A binder for a MORN repeat protein, followed round by round

The target is a MORN repeat protein from Flavobacterium branchiophilum, and the sequence used may be one domain of it.

Target sequence: MVQKQKEGLWVEYDTLDVVYKTIGKYQQNNQIGTWKYYRNNKLIRKEKYYKDTCKTKFYHPNGKLQKKGYTTFEVKDHLNHWYYFGKWQYYDKNRHYLHSKYYYKGKPSDSAFTDYQENEMRFSTH

Starting binder, a 66-residue minibinder: MIRAMITDDDGASIEVRSDDPNAEEVEVTIREPAGSASVRIPRDRARRLMRLAGFVPPSALLRALR

This is the structural model for those sequences.
Amino acid sequence: MVQKQKEGLWVEYDTLDVVYKTIGKYQQNNQIGTWKYYRNNKLIRKEKYYKDTCKTKFYHPNGKLQKKGYTTFEVKDHLNHWYYFGKWQYYDKNRHYLHSKYYYKGKPSDSAFTDYQENEMRFSTH
Amino acid sequence: MIRAMITDDDGASIEVRSDDPNAEEVEVTIREPAGSASVRIPRDRARRLMRLAGFVPPSALLRALR
């Protein structure tokens, strides 16, 4: 049986430990534009999609920025893999910068130059 | 075959797999630096958990499956 493709604005709910709400748009089952994720009615994650890649922000329970960076997905050897890449910036509960971490295809990296190149390739892909 | 994985910034991951692409139940494996655990759950439940992965700690996902 062929499943109906998701299109347009969707509000989706899931219950795990508490109630989660996801709001965003689909185009042919693909997430597009800005997506917002709520845990117990508090915004905890916000994504801006550029095809397979997102500029992604997470928030502390008090609503202040927790960390931000980029995520993407990659299909290789029949595996759909979502991971962090590039420069990720981390903040305390008072919005003070704590530190950065760098990722290359989900693995820790010490090179900001490598992260810059990876980011450029991700955003230039069509 | 069904295979999907999400890795977070702490090195924890959640993986869903099944050799049968039409399976009603799939295997979900959560890996953390301290160890790992696997469960078999309905395919639709696994799909919902993968949507939530990345902002819910893998240990919380595992407890919810039990």

Every contact and effect described here is computed by a structure prediction model, not measured, and real binding may differ.

The first round makes a single mutation, I6Y. Ile6 lies in the binder's first strand, where its side chain packs against the target's Trp82. Predicted affinity falls, and the starting design remains the current lead. The model finds no reliable placement for Tyr6, so there are no new contacts to read. Tyrosine is larger and more polar than isoleucine, which may suit this spot beside Trp82 poorly.

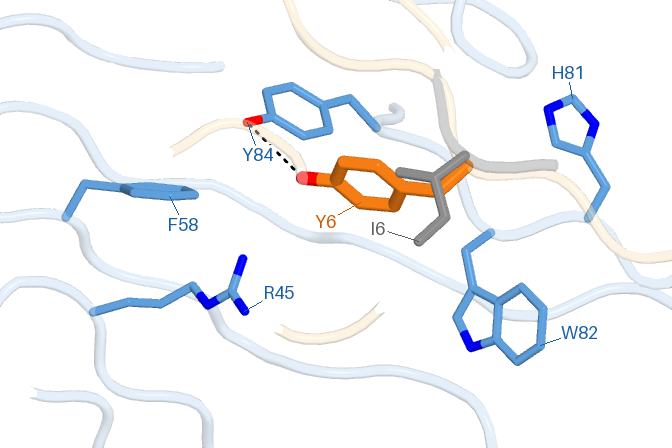
Close-up of I6Y with the target's Arg45, Phe58, His81, Trp82 and Tyr84; the old side chain is gray, the new one orange and the target's residues blue. In every panel, a dashed line is a polar contact in that particular model; a bond that most other predictions lack is treated as absent in the text.

Round two combines M5H + D9I + G54F. Met5, in the first strand, packs on the target's Leu79 and His81 and pairs backbone to backbone with Asn80 and Trp82. Asp9, in a loop, forms a salt bridge with Lys67, hydrogen bonds with Tyr90 and the backbone of Tyr103, and packs on Tyr84 and Tyr103. Gly54, on the first helix, only grazes Arg45, Phe58 and Tyr84. Together the three mutations are predicted to destabilize the complex, so the lead stands. No dependable interface is modelled for the variant. Isoleucine cannot replace the charge of Asp9, a likely part of the loss, though the round does not separate the three.

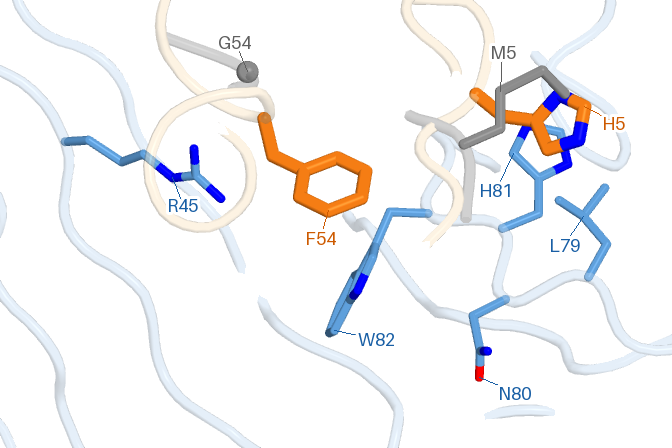
Close-up of M5H and G54F, with the variant laid onto the earlier design's pose, beside the target's Arg45, Leu79, Asn80, His81 and Trp82.

Next comes A4D + F55D. Ala4, in the first strand, makes only slight contact with the target's Leu79 and Asn80. Phe55, on the first helix, packs among Tyr20, Tyr37, Ile44, Arg45 and Phe58. Predicted affinity is lower, and the starting design is kept. Neither aspartate is placed with confidence. A small charged side chain is probably a poor substitute for phenylalanine in a mostly aromatic and greasy pocket, but A4D may contribute too.

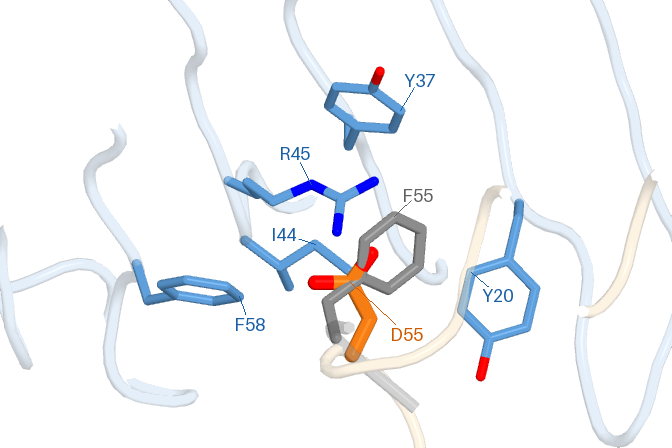
Close-up of F55D with the target's Tyr20, Tyr37, Ile44, Arg45 and Phe58.

Round four tries M1F + R3H. Met1 lies in the loop before the first strand and brushes the target's His78. Arg3, in that strand, packs on Leu79 and bonds through its backbone to Asn80. The pair is predicted to destabilize the complex, and the lead does not change. The new residues have no trustworthy modelled position, so the contacts do not explain the loss or say which mutation matters more.

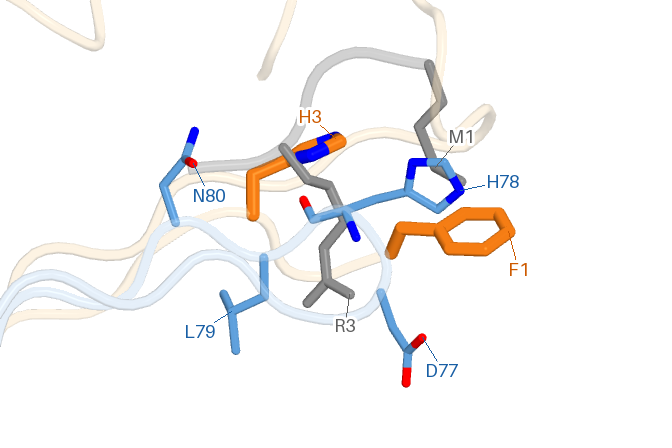
Close-up of R3H and M1F with the target's Asp77, His78, Leu79 and Asn80.

In round five the mutations are R51Q + F55M, both on the first helix. Arg51 forms a salt bridge with the target's Asp14 but also sits near the like charge of Lys6; Phe55 fills the pocket described above. Predicted affinity is about the same, so the mutations are not carried forward. Gln51 gives up the salt bridge and hydrogen bonds to Tyr26, with a backbone bond to Arg45. Met55 still packs on Tyr20, Tyr37, Ile44 and Arg45, loses Phe58, and reaches Tyr38 and Arg39. The binder's Arg48 also gains a hydrogen bond to Thr22. These gains and losses may roughly cancel.

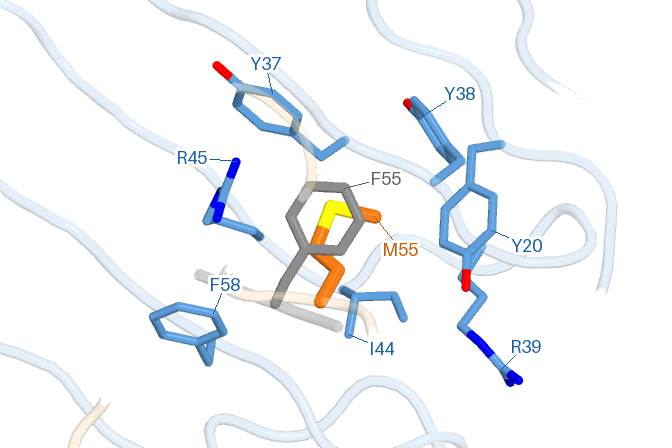
Close-up of F55M with the target's Tyr20, Tyr37, Tyr38, Arg39, Ile44, Arg45 and Phe58.

Round six returns to the starting design with R3Y + M5P + R51Y. It changes two strand residues whose backbones pair with the target, along with the arginine that bridges to Asp14. Predicted affinity falls and the lead is retained. The model does not settle on an interface. Proline tends to disrupt strand pairing, and tyrosine cannot replace arginine's charge, so either could plausibly contribute.

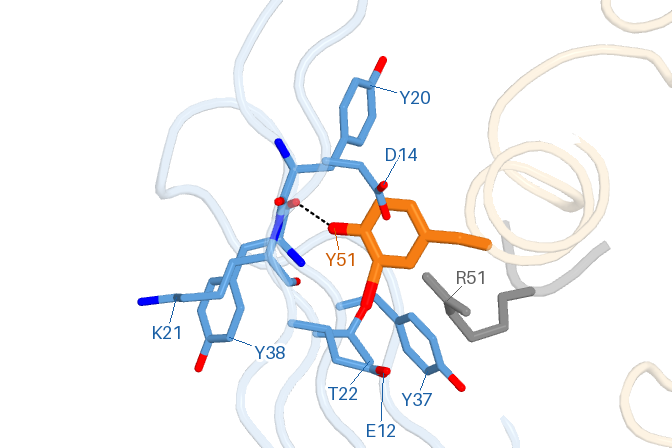
Close-up of R51Y with the target's Glu12, Asp14, Tyr20, Lys21, Thr22, Tyr37 and Tyr38.

Round seven joins I6Y + R51S + G54P, touching the contact with Trp82, the salt bridge to Asp14 and the lightly used Gly54. This set too is predicted to destabilize the complex, leaving the starting design in front. None of the new side chains is confidently placed. Because I6Y alone already lowers predicted affinity, it probably accounts for some of the result; the shares of the other two cannot be told.

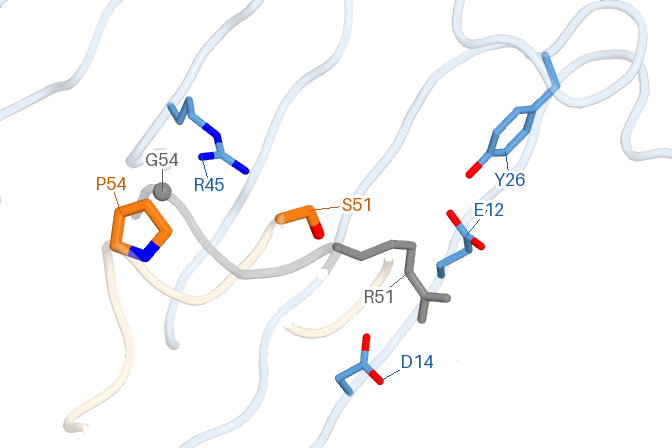
Close-up of R51S and G54P with the target's Glu12, Asp14, Tyr26 and Arg45.

Round eight pairs L52I + G54K on the first helix. Leu52 packs on the target's Asp14 and Tyr20, while Gly54 still makes only marginal contact. Predicted affinity rises by a large margin, and this double mutant becomes the current lead. Ile52 now packs on Leu16 and Tyr20. Lys54 packs on Arg45 and bonds to it through its backbone, although one of Arg3's backbone bonds to Asn80 disappears. A long side chain where glycine had none may add useful contact, but the round does not divide the credit.

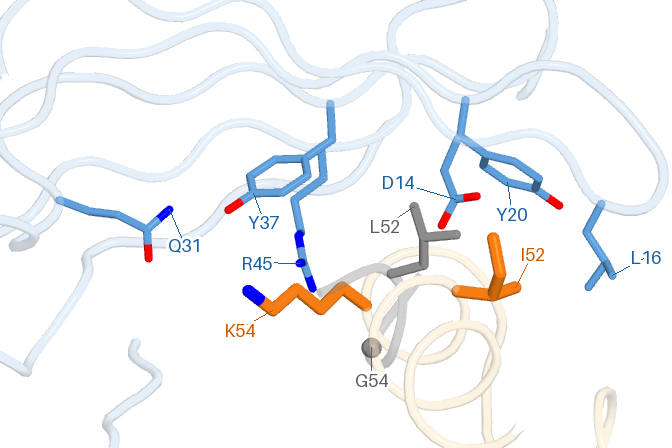
Close-up of L52I and G54K with the target's Asp14, Leu16, Tyr20, Gln31, Tyr37 and Arg45.

On that new background, round nine tests F55M alone. Phe55 now packs on Tyr20, Tyr37 and Ile44. The mutation is predicted to stabilize the complex further, and it is carried forward. Met55 touches the same three residues, while neighbouring Lys54 gains a salt bridge with Glu47 and both packing and a hydrogen bond with Tyr37. Methionine's slimmer, flexible side chain may leave the lysine more room.

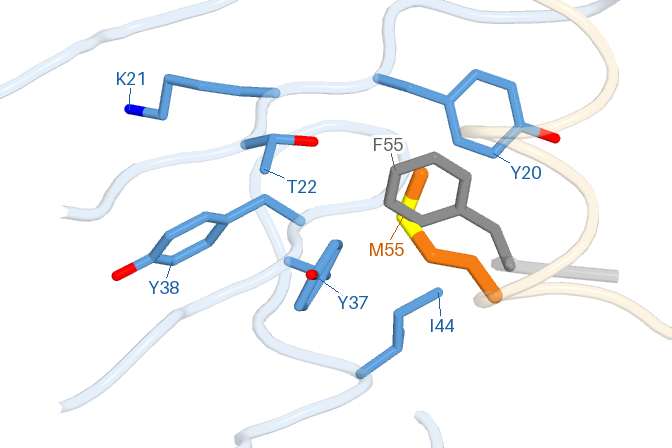
Close-up of F55M with the target's Tyr20, Lys21, Thr22, Tyr37, Tyr38 and Ile44.

Round ten applies M5L + D9M + K54Y. Met5 pairs with the backbones of Asn80 and Trp82 and packs on His81; Asp9 keeps its salt bridge with Lys67 and its bonds to Tyr90 and Tyr103. Lys54 bridges to Glu47, hydrogen bonds to Tyr37 and Tyr49, and packs on Tyr37, Arg45 and Trp82. Predicted affinity is far lower, and the round-nine design stays in the lead. No firm placement emerges for the replacements. Two charged residues with salt-bridge partners become uncharged, which probably costs a good deal.

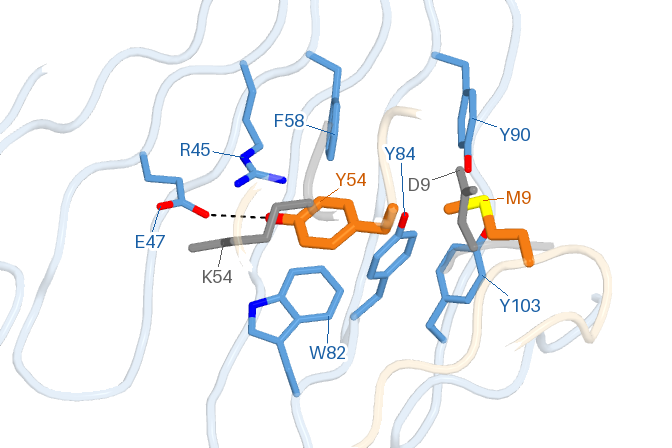
Close-up of K54Y and D9M with the target's Arg45, Glu47, Phe58, Trp82, Tyr84, Tyr90 and Tyr103.

Round eleven changes three neighbours in the first strand, R3H + A4N + I6L. Arg3 packs on Leu79 and pairs with the backbone of Asn80, Ala4 lightly touches both residues, and Ile6 packs on Trp82. Together they are predicted to stabilize the complex, giving a new current lead. His3 and Leu6 keep the contacts of the residues they replace, while Asn4 adds a hydrogen bond to Asn80. That polar contact is the clearest visible gain, though no round isolates it.

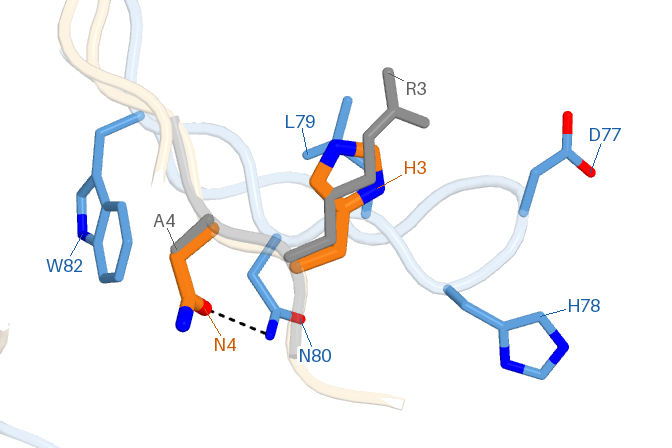
Close-up of R3H and A4N with the target's Asp77, His78, Leu79, Asn80 and Trp82.

The mutations in round twelve are M5R + N22D. Met5 has the strand contacts already described; Asn22, in a loop, has no steady contact with the target. Predicted affinity is essentially unchanged, so the lead keeps Met5 and Asn22. Arg5 preserves the backbone pairing and the packing on His81, and adds packing on Leu79. Asp22 remains out of contact. Retaining the backbone pairing may be why the swap is tolerated.

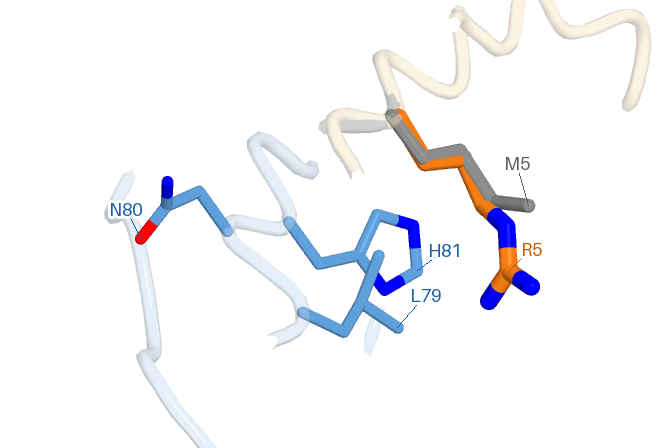
Close-up of M5R with the target's Leu79, Asn80 and His81.

Round thirteen brings N4S + D9Y + L61H. Asn4 hydrogen bonds to Asn80, Asp9 holds its salt bridge and hydrogen bonds, and Leu61, on the second helix, barely meets Leu16. The set is predicted to destabilize the complex severely, and the lead is unchanged. Ser4 loses the bond to Asn80. Tyr9 still packs on Tyr84 and Tyr103 but loses the polar contacts. His61 packs on Leu16, and Thr7 gains packing on Gly106. Losing the negative charge at position 9 is a likely contributor, with N4S possibly adding to it.

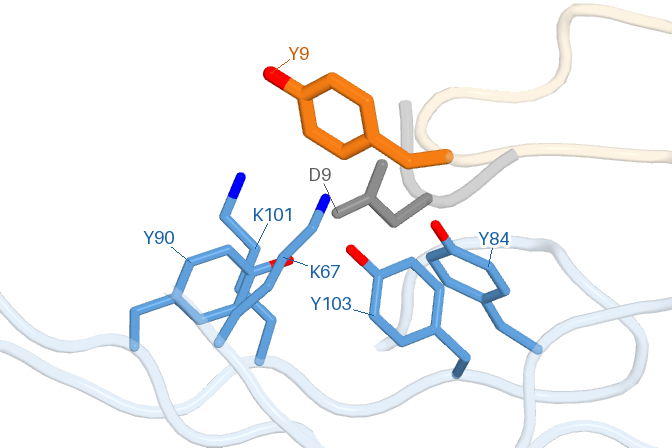
Close-up of D9Y with the target's Lys67, Tyr84, Tyr90, Lys101 and Tyr103.

Round fourteen changes that position alone, with D9R. The aspartate's partners are Lys67, Tyr84, Tyr90 and Tyr103. Predicted affinity again drops sharply, and Asp9 stays. Arg9 packs on Tyr84, Trp88 and Tyr103, and Thr7 newly packs on His81, but the salt bridge and hydrogen bonds are gone. Arginine now sits near Lys67, so repulsion between like charges is the probable reason.

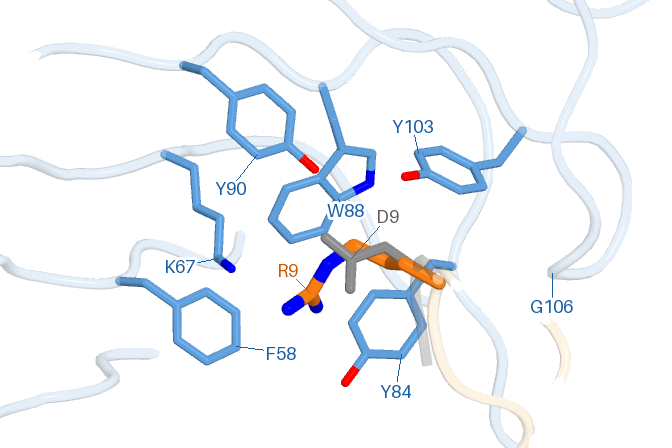
Close-up of D9R with the target's Phe58, Lys67, Tyr84, Trp88, Tyr90, Tyr103 and Gly106.

In round fifteen, I52L + M55F restores the starting residues at two helix positions. Ile52 packs on Asp14, Leu16 and Tyr20; Met55 packs on Tyr20, Tyr37 and Ile44. Predicted affinity is lower, and the lead holds. Leu52 loses Leu16, while Phe55 adds Lys21. Elsewhere, Leu49 also loses Leu16, Arg51 loses a salt bridge with Glu12, and Arg48 trades packing on Asp14 for a hydrogen bond to the backbone of Thr15. The weaker hold around Leu16 and Glu12 may explain the fall.

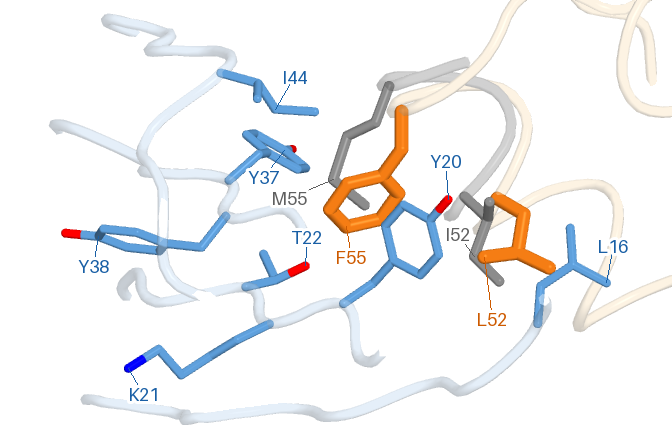
Close-up of M55F and I52L with the target's Leu16, Tyr20, Lys21, Thr22, Tyr37, Tyr38 and Ile44.

Round sixteen combines D8L + L49A. Asp8, at the end of the first strand, just touches Tyr84, and Leu49 packs on Leu16 from the first helix. The pair is predicted to destabilize the complex and is not adopted. Leu8 packs on Trp82 and Thr7 on Gly106, but Ala49 has no steady contact, and Lys54 loses its contacts with Tyr37 and its hydrogen bond to Tyr49. Alanine is probably too small to replace leucine against Leu16, though D8L could also play a part.

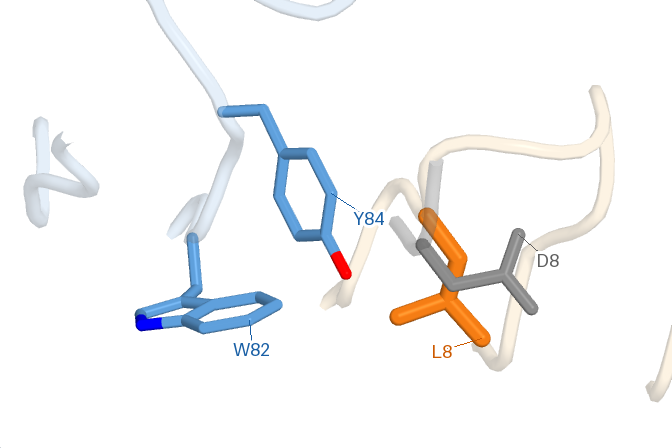
Close-up of D8L with the target's Trp82 and Tyr84.

The overall best is therefore the round-eleven design, which carries R3H + A4N + I6L + L52I + G54K + F55M relative to the start. Its predicted affinity is far higher than the starting design's.

Final binder: MIHNMLTDDDGASIEVRSDDPNAEEVEVTIREPAGSASVRIPRDRARRLMRIAKMVPPSALLRALR

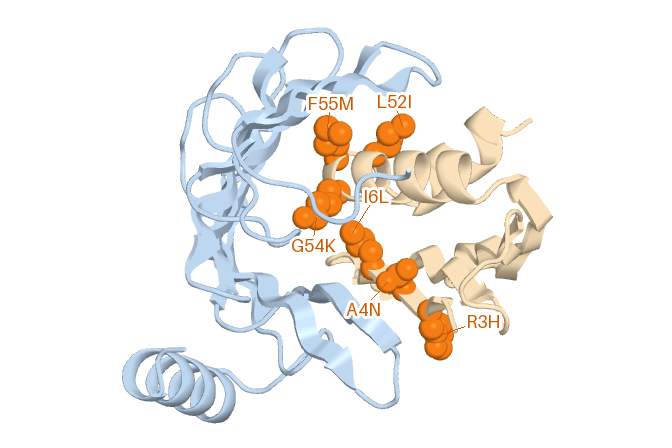
The whole final complex, with the target pale blue, the binder pale orange and the side chains that differ from the start shown as orange spheres.

The predictions favor a binder that holds this target with a strand, a charged loop and a helix. In the strand, residues 3, 5 and 7 pair with the backbones of the target's Asn80 and Trp82. Position 6 favors a medium-sized aliphatic side chain against Trp82: tyrosine does worse even alone, while leucine appears in a favorable set. Asparagine at position 4 offers a bond to Asn80, but its own effect is untested. Position 5 seems to tolerate arginine; histidine, proline and leucine appear only in losing combinations.

The clearest demand is for aspartate at position 9, facing Lys67, Tyr90 and Tyr103. Arginine there is strongly unfavorable by itself, and every set that replaces this aspartate loses.

On the helix, position 55 favors methionine over phenylalanine once Lys54 is present. Lysine suits position 54, near Glu47, Tyr37 and Tyr49, although its gain arrived together with L52I. Isoleucine at 52 and leucine at 49 appear useful around Leu16, and arginine at 51 can pair with Glu12 and Asp14, but none of these three has been isolated. What to avoid is a positive charge beside Lys67, a bulky tyrosine at position 6 and, more tentatively, a charge in the pocket of Tyr20, Tyr37 and Ile44 or the loss of greasy contact with Leu16.